The starting design is a 63-residue minibinder that lays its third helix across strands and a helix of its target, a bacterial peptidase C39 family protein.

Target sequence: MMTLSPLFLKAEFVVKSYQEIKNEKVIRQNYEESCGAASLATLINILDDSNLTELDLLKAMSGQQLYTDMVSFADLNDAVKKLGFQSKSYKIDRKILESIMSVPILVKIEDDPRFPHFVVIINHKGNYLQIFDPSYGEYISSKREFYSVWDRYNKGGFALIINPKKQLKDYKLNLPKSLNFEIEHFGF

Starting design: MSEFDDDDFEEFGVDKAVLREARAEFRRKNGGEDPKFSNLLDLIDLIYNYYKYKREEEERRKQ

Along that binder helix, Leu40, Leu41, Ile44, Tyr48 and Tyr51 cover a largely nonpolar surface that includes the target's Tyr90, Ile96, Ile100 and Ile161. The binder's Asp45 pairs with target Lys88, its Asn39 hydrogen-bonds to target Asn163, and its Phe4, Phe9 and Phe12 gather around target Leu168. All structures and binding changes here come from computer prediction, not from laboratory measurement. Each variant is built on the best design so far, called the template, and compared with it.

The interface after F12A and L41D is predicted to be far less stable. In the template, the binder's Leu41 nestles among target residues including Lys88, Tyr90 and Ile161, while its Phe12 lies against target Val103, Leu168 and Tyr171. The variant cannot be placed reliably, so there are no new contacts to inspect. Burying a charged aspartate in place of leucine is usually costly, but the lost phenyl ring could also contribute.

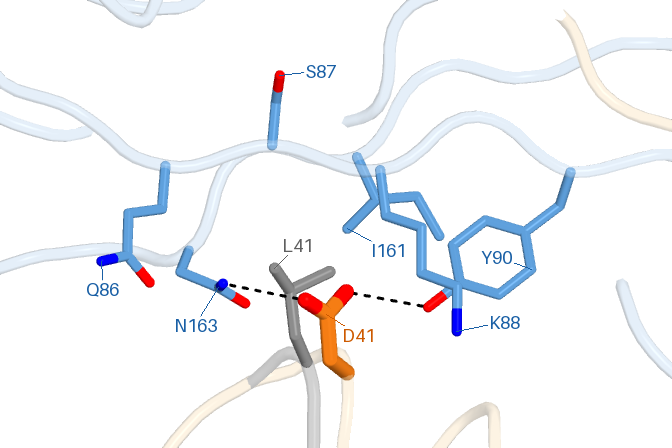
The L41D site with target Gln86, Ser87, Lys88, Tyr90, Ile161 and Asn163, showing the old side chain in gray, the new one in orange and target residues in blue. The close-ups each come from a single predicted structure, whose polar contacts are dashed; some don't hold up in repeat predictions, and the text doesn't count them.

What V14I and D45Y produce is much weaker predicted binding. The binder's Asp45 forms a salt bridge with target Lys88 and a hydrogen bond with target Tyr90, whereas tyrosine only grazes them. The binder's new Ile14 reaches target Ile100, and the neighboring loop contacts rearrange. Losing the charge pair is a likely cause, though the two mutations are not tested apart.

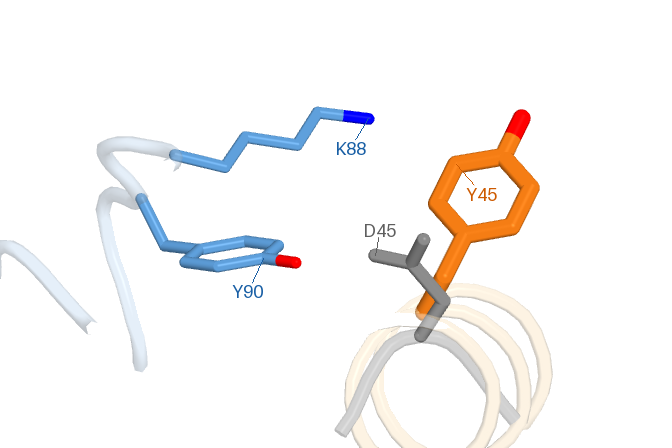
The D45Y site beside target Lys88 and Tyr90.

In our computational screen, E3Q with L41K is predicted to weaken binding greatly. The binder's Glu3 has no lasting contact to lose, while its Leu41 is surrounded by target residues, and the variant finds no dependable binding position. Variants with either charge at position 41 have now fared badly, which suggests that the site needs a nonpolar side chain.

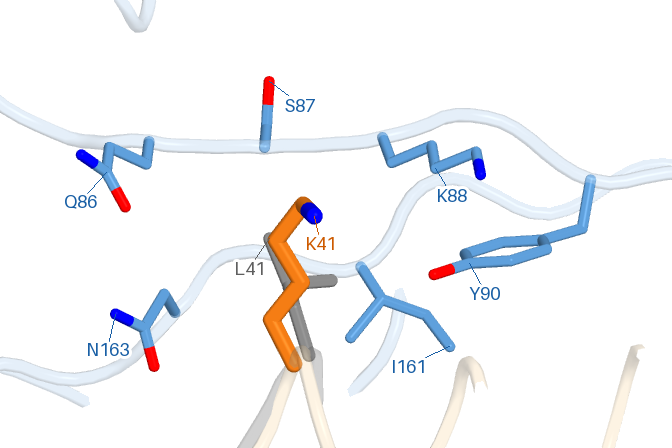
The L41K site among target Gln86, Ser87, Lys88, Tyr90, Ile161 and Asn163.

With F37E and Y51I, the modelled interface is more stable, and this variant becomes the template. The binder's Ile51 keeps the tyrosine's packing against target Lys95 and Ile96 but gives up its hydrogen bond to target Ser99. Binder position 37 makes no persistent contact before or after. The binder also shifts: its Gly13 takes over from Phe12 in bonding to the backbone of target Met101, its Asp15 gains a backbone hydrogen bond with target Ser99, and its Phe4 leaves target Leu168. This new loop alignment may explain the gain, but neither mutation can claim it alone.

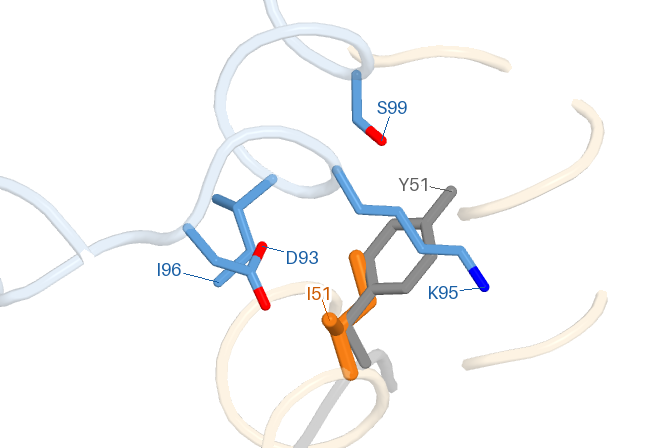
The Y51I site with target Asp93, Lys95, Ile96 and Ser99.

What F12D and I51Y yield is essentially unaltered predicted binding, so the template stays. The binder's Phe12 rests on target Leu168 and Lys169, while aspartate only brushes target Val103 and Leu168. The restored Tyr51 covers target Lys95 and Ile96 as isoleucine does, and binder Glu10 gains contact with target Met101. Unless opposing effects cancel, neither a ring at position 12 nor isoleucine in particular at 51 is essential.

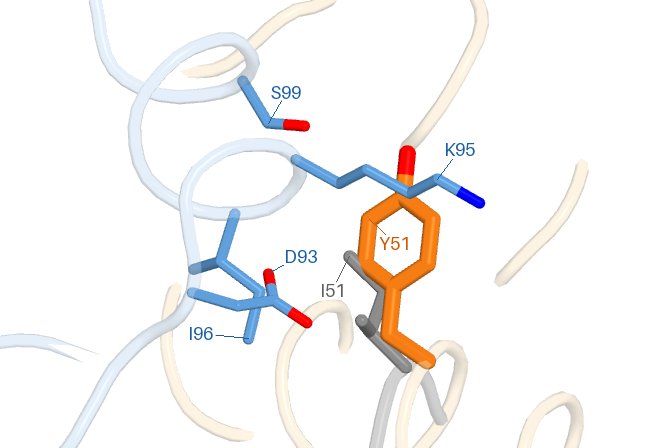
The I51Y site with target Asp93, Lys95, Ile96 and Ser99.

The screen predicts that S38E with R55M strengthens binding, and both mutations are carried into the template. Binder position 38 has no regular partner in either form. The binder's Met55 lies against target Asp93, giving up the salt bridge that arginine makes there, and binder Lys52 now pairs with that aspartate. The binder's Tyr48 also gains a hydrogen bond to the backbone of target Lys91. One reading is that removing the arginine lets a better placed neighbor take over, though a contribution from S38E cannot be excluded.

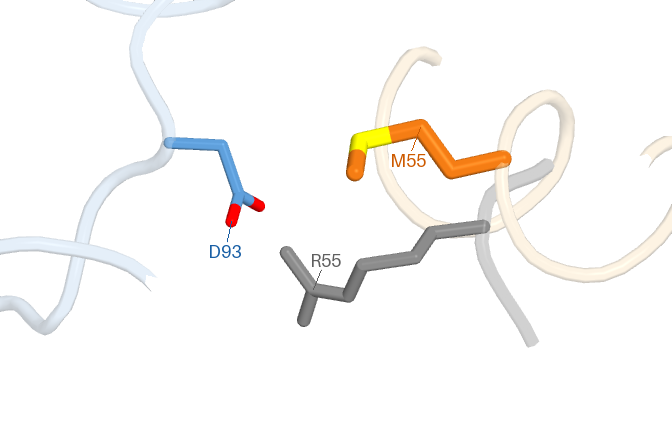
The R55M site beside target Asp93.

After N39D and Y48I, the interface is expected to be less stable. The binder's Ile48 still meets target Tyr90 and Ile96, but it no longer reaches target Ile92 and has no hydroxyl to offer the backbone of target Lys91. The binder's Asp39 loses the hydrogen bond that asparagine makes to target Asn163. The binder shifts too, trading its loop's backbone bonds for contacts near the target's C-terminus. Each mutation removes a hydrogen bond, so either could be responsible.

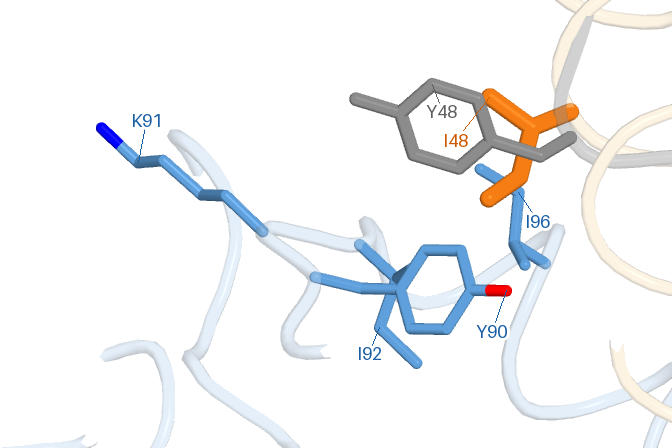
The Y48I site with target Tyr90, Lys91, Ile92 and Ile96.

What F9M and I44W bring is far weaker computed binding. The binder's Ile44 fits against target Tyr90, Ile100 and Ile161; tryptophan keeps the isoleucine contacts and reaches target Ile105, but leaves Tyr90. Meanwhile, binder Met9 loses the hold that phenylalanine has on target Met101 and Lys125. The indole may be the wrong shape despite being hydrophobic, and the lost loop packing may add to the cost.

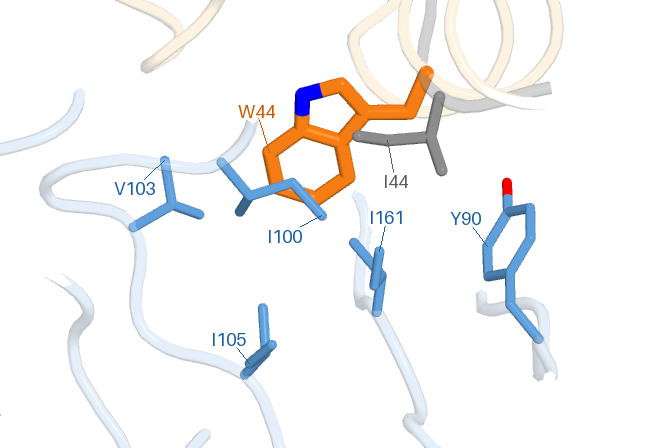
The I44W site with target Tyr90, Ile100, Val103, Ile105 and Ile161.

In the screen, D15Q with K52H is predicted to weaken binding sharply. The template's Asp15 bonds through its backbone to target Ser99, and its Lys52 pairs with target Asp93 while leaning on target Ile96. Histidine is shorter and mostly neutral, so it would probably sustain that salt bridge poorly. The variant has no trustworthy placement in which to check this.

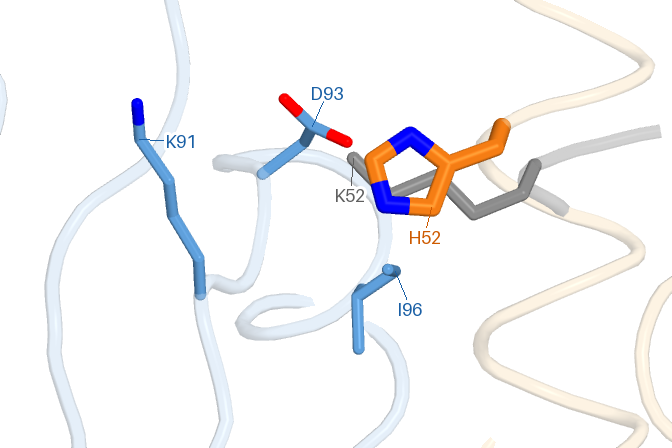
The K52H site with target Lys91, Asp93 and Ile96, with the variant laid onto the template's pose.

The interface after E11G and V14S is modelled as much less stable. In the template, binder Glu11 only skims target Gln167 and Leu168, and binder Val14 only skims target Ser99; neither replacement holds a contact. Yet the binder moves, losing hydrogen bonds to target Ser99, Met101 and Asn163. The direct contacts of the mutated residues do not explain so large an effect. Perhaps glycine and serine loosen the loop that presents the binder's backbone to the target.

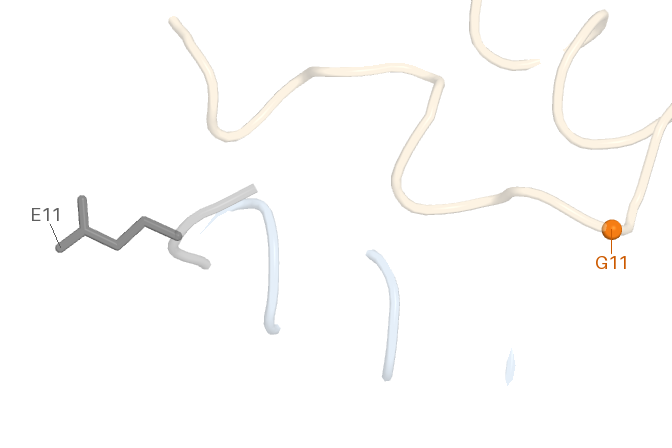
The E11G site, with the template laid onto the variant's pose and no target residue near enough to draw.

What E11D and K52Q produce is weaker predicted binding. The binder's Gln52 keeps neither the lysine's salt bridge to target Asp93 nor its packing on target Ile96, while shortening binder Glu11 removes only glancing contacts. The missing positive charge is the simpler explanation, although it is not isolated here.

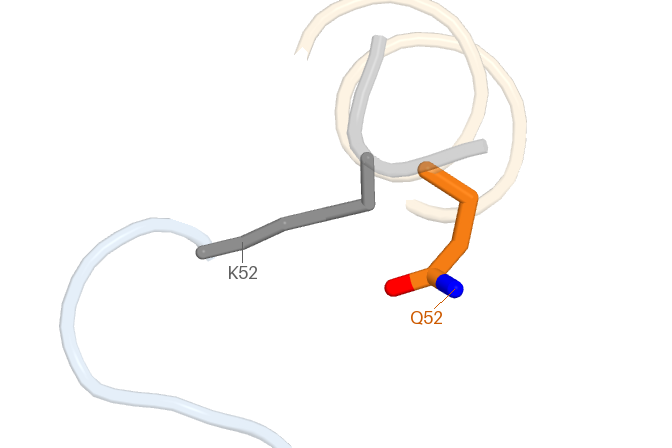
The K52Q site, with the template superimposed on the variant's pose and no target residue close enough to show.

Our screen predicts that D8I with D15Q weakens binding. Binder position 8 has no steady partner either way. The binder's Gln15 touches target Glu98 and hydrogen-bonds to target Ser99, but the backbone pairing seen with aspartate is gone. The binder shifts toward target Phe186 and Phe188, losing the bonds from its Gly13 to target Met101 and from its Asn39 to target Asn163, and the new contacts apparently do not compensate. Since D15Q allows a defined placement here, K52H probably contributes to the lack of one earlier.

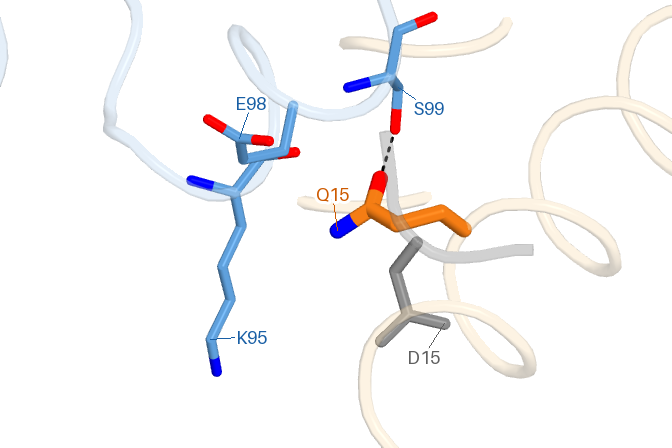
The D15Q site with target Lys95, Glu98 and Ser99, with the template laid onto the variant's pose.

With D45E and I47M, the predicted interface is far less stable. The local contacts do not show why: binder Glu45 retains the bonds to target Lys88 and Tyr90, and binder Met47 settles against target Ile96 and Ser99, where isoleucine hardly reaches the target. However, the whole binder shifts, and its loop loses the backbone bonds to target Ser99 and Met101. Longer side chains may satisfy their nearest partners while pushing the rest of the interface out of alignment.

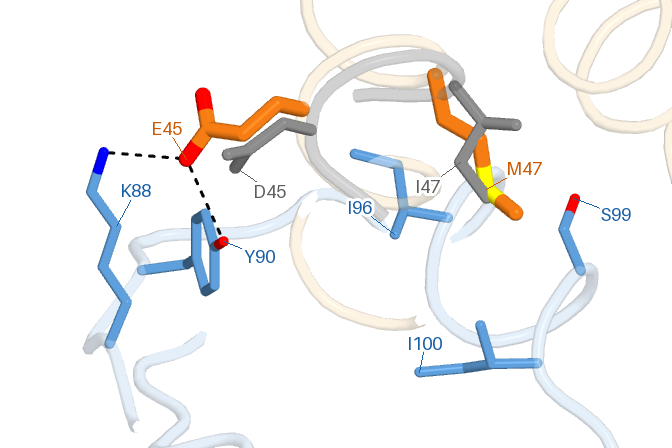
The D45E and I47M sites with target Lys88, Tyr90, Ile96, Ser99 and Ile100.

What F12A and D15I give is much weaker modelled binding. The binder's Ala12 loses the contact that phenylalanine makes with target Pro164 in this template. Its Ile15 lies against target Glu98 and Ser99 without the aspartate's backbone bond, and the shifted binder also loses the hydrogen bonds made by its Gly13 and Asn39. The earlier tolerance of F12D points toward position 15, although alanine at 12 appears only in variants that fare badly.

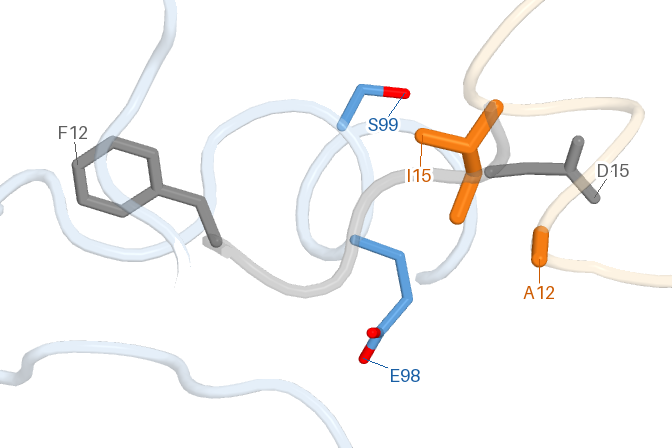
The D15I and F12A sites with target Glu98 and Ser99, with the template laid onto the variant's pose.

In the screen, L40R with D45E is predicted to weaken binding severely. The template's Leu40 sits against target Ile161 and Pro164, and its Asp45 engages target Lys88 and Tyr90. No reliable arrangement emerges for the variant. Arginine would put a long, charged side chain on a nonpolar patch, a plausible cause, but D45E also appears in an earlier large loss and may share the blame.

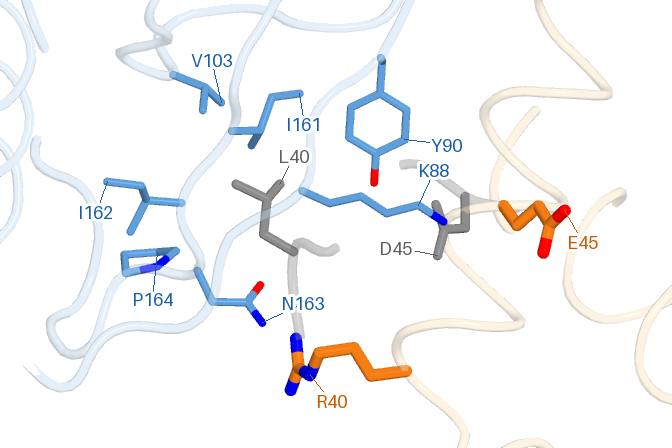
The L40R and D45E sites with target residues including Lys88, Tyr90, Ile161 and Pro164, with the variant laid onto the template's pose.

The interface after L41Q and M55R is computed to be far less stable. In the template, binder Leu41 fills the site by target Tyr90 and Ile161, and binder Met55 touches target Asp93; the variant cannot be positioned with confidence. Earlier templates sit on the target with Arg55, so suspicion falls mainly on Gln41. Even an uncharged polar side chain seems unable to stand in for this leucine.

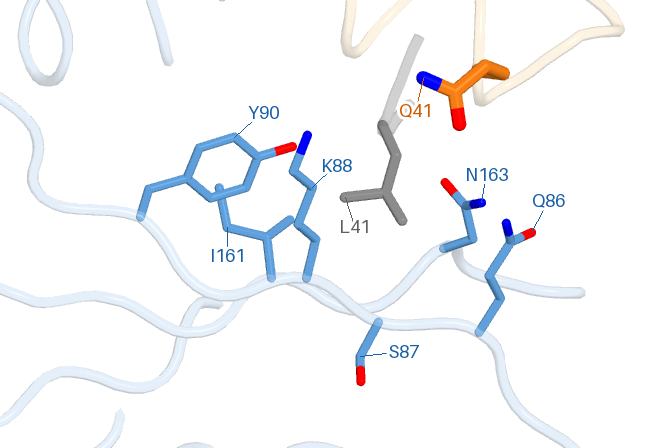
The L41Q site among target Gln86, Ser87, Lys88, Tyr90, Ile161 and Asn163.

The best design overall carries F37E, S38E, Y51I and R55M. It is predicted to bind far better than the starting design, and its interface is modelled with confidence.

Final design: MSEFDDDDFEEFGVDKAVLREARAEFRRKNGGEDPKEENLLDLIDLIYNYIKYKMEEEERRKQ

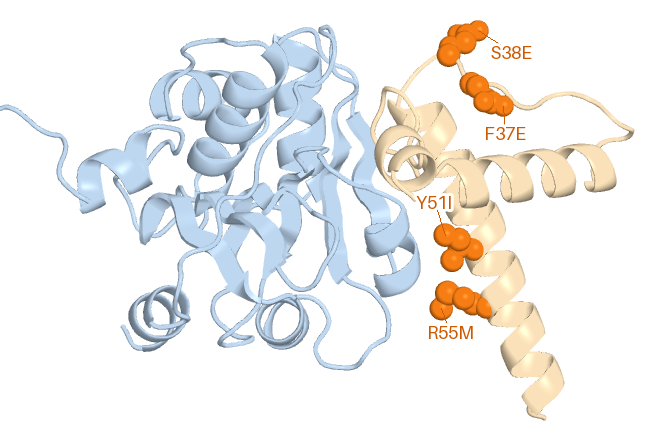
The whole final complex, with the target in pale blue, the binder in pale orange and the side chains changed by F37E, S38E, Y51I and R55M as orange spheres.

For this target, the predictions favor a binder helix with medium-sized aliphatic side chains, Leu40, Leu41 and Ile44, over the patch around target Tyr90 and Ile161. Around that core they favor specific polar partners on the binder: Asn39 for target Asn163, a short acidic Asp45 for target Lys88 and Tyr90, Tyr48 for both packing and a bond to the backbone of target Lys91, and a positive Lys52 for target Asp93. Binder position 51 appears to accept isoleucine or tyrosine. Methionine at 55 and glutamates at 37 and 38 accompany the gains, although their separate effects are unknown.

The predictions also favor a binder loop whose Gly13 and Asp15 pair with the backbone of target Met101 and Ser99. Because mutations come in pairs, what to avoid remains an inference: charged or polar side chains at binder positions 40 and 41, extra bulk at 44 and 45, loss of the charge at 52, and changes that pull the loop out of alignment, even when they add contacts elsewhere.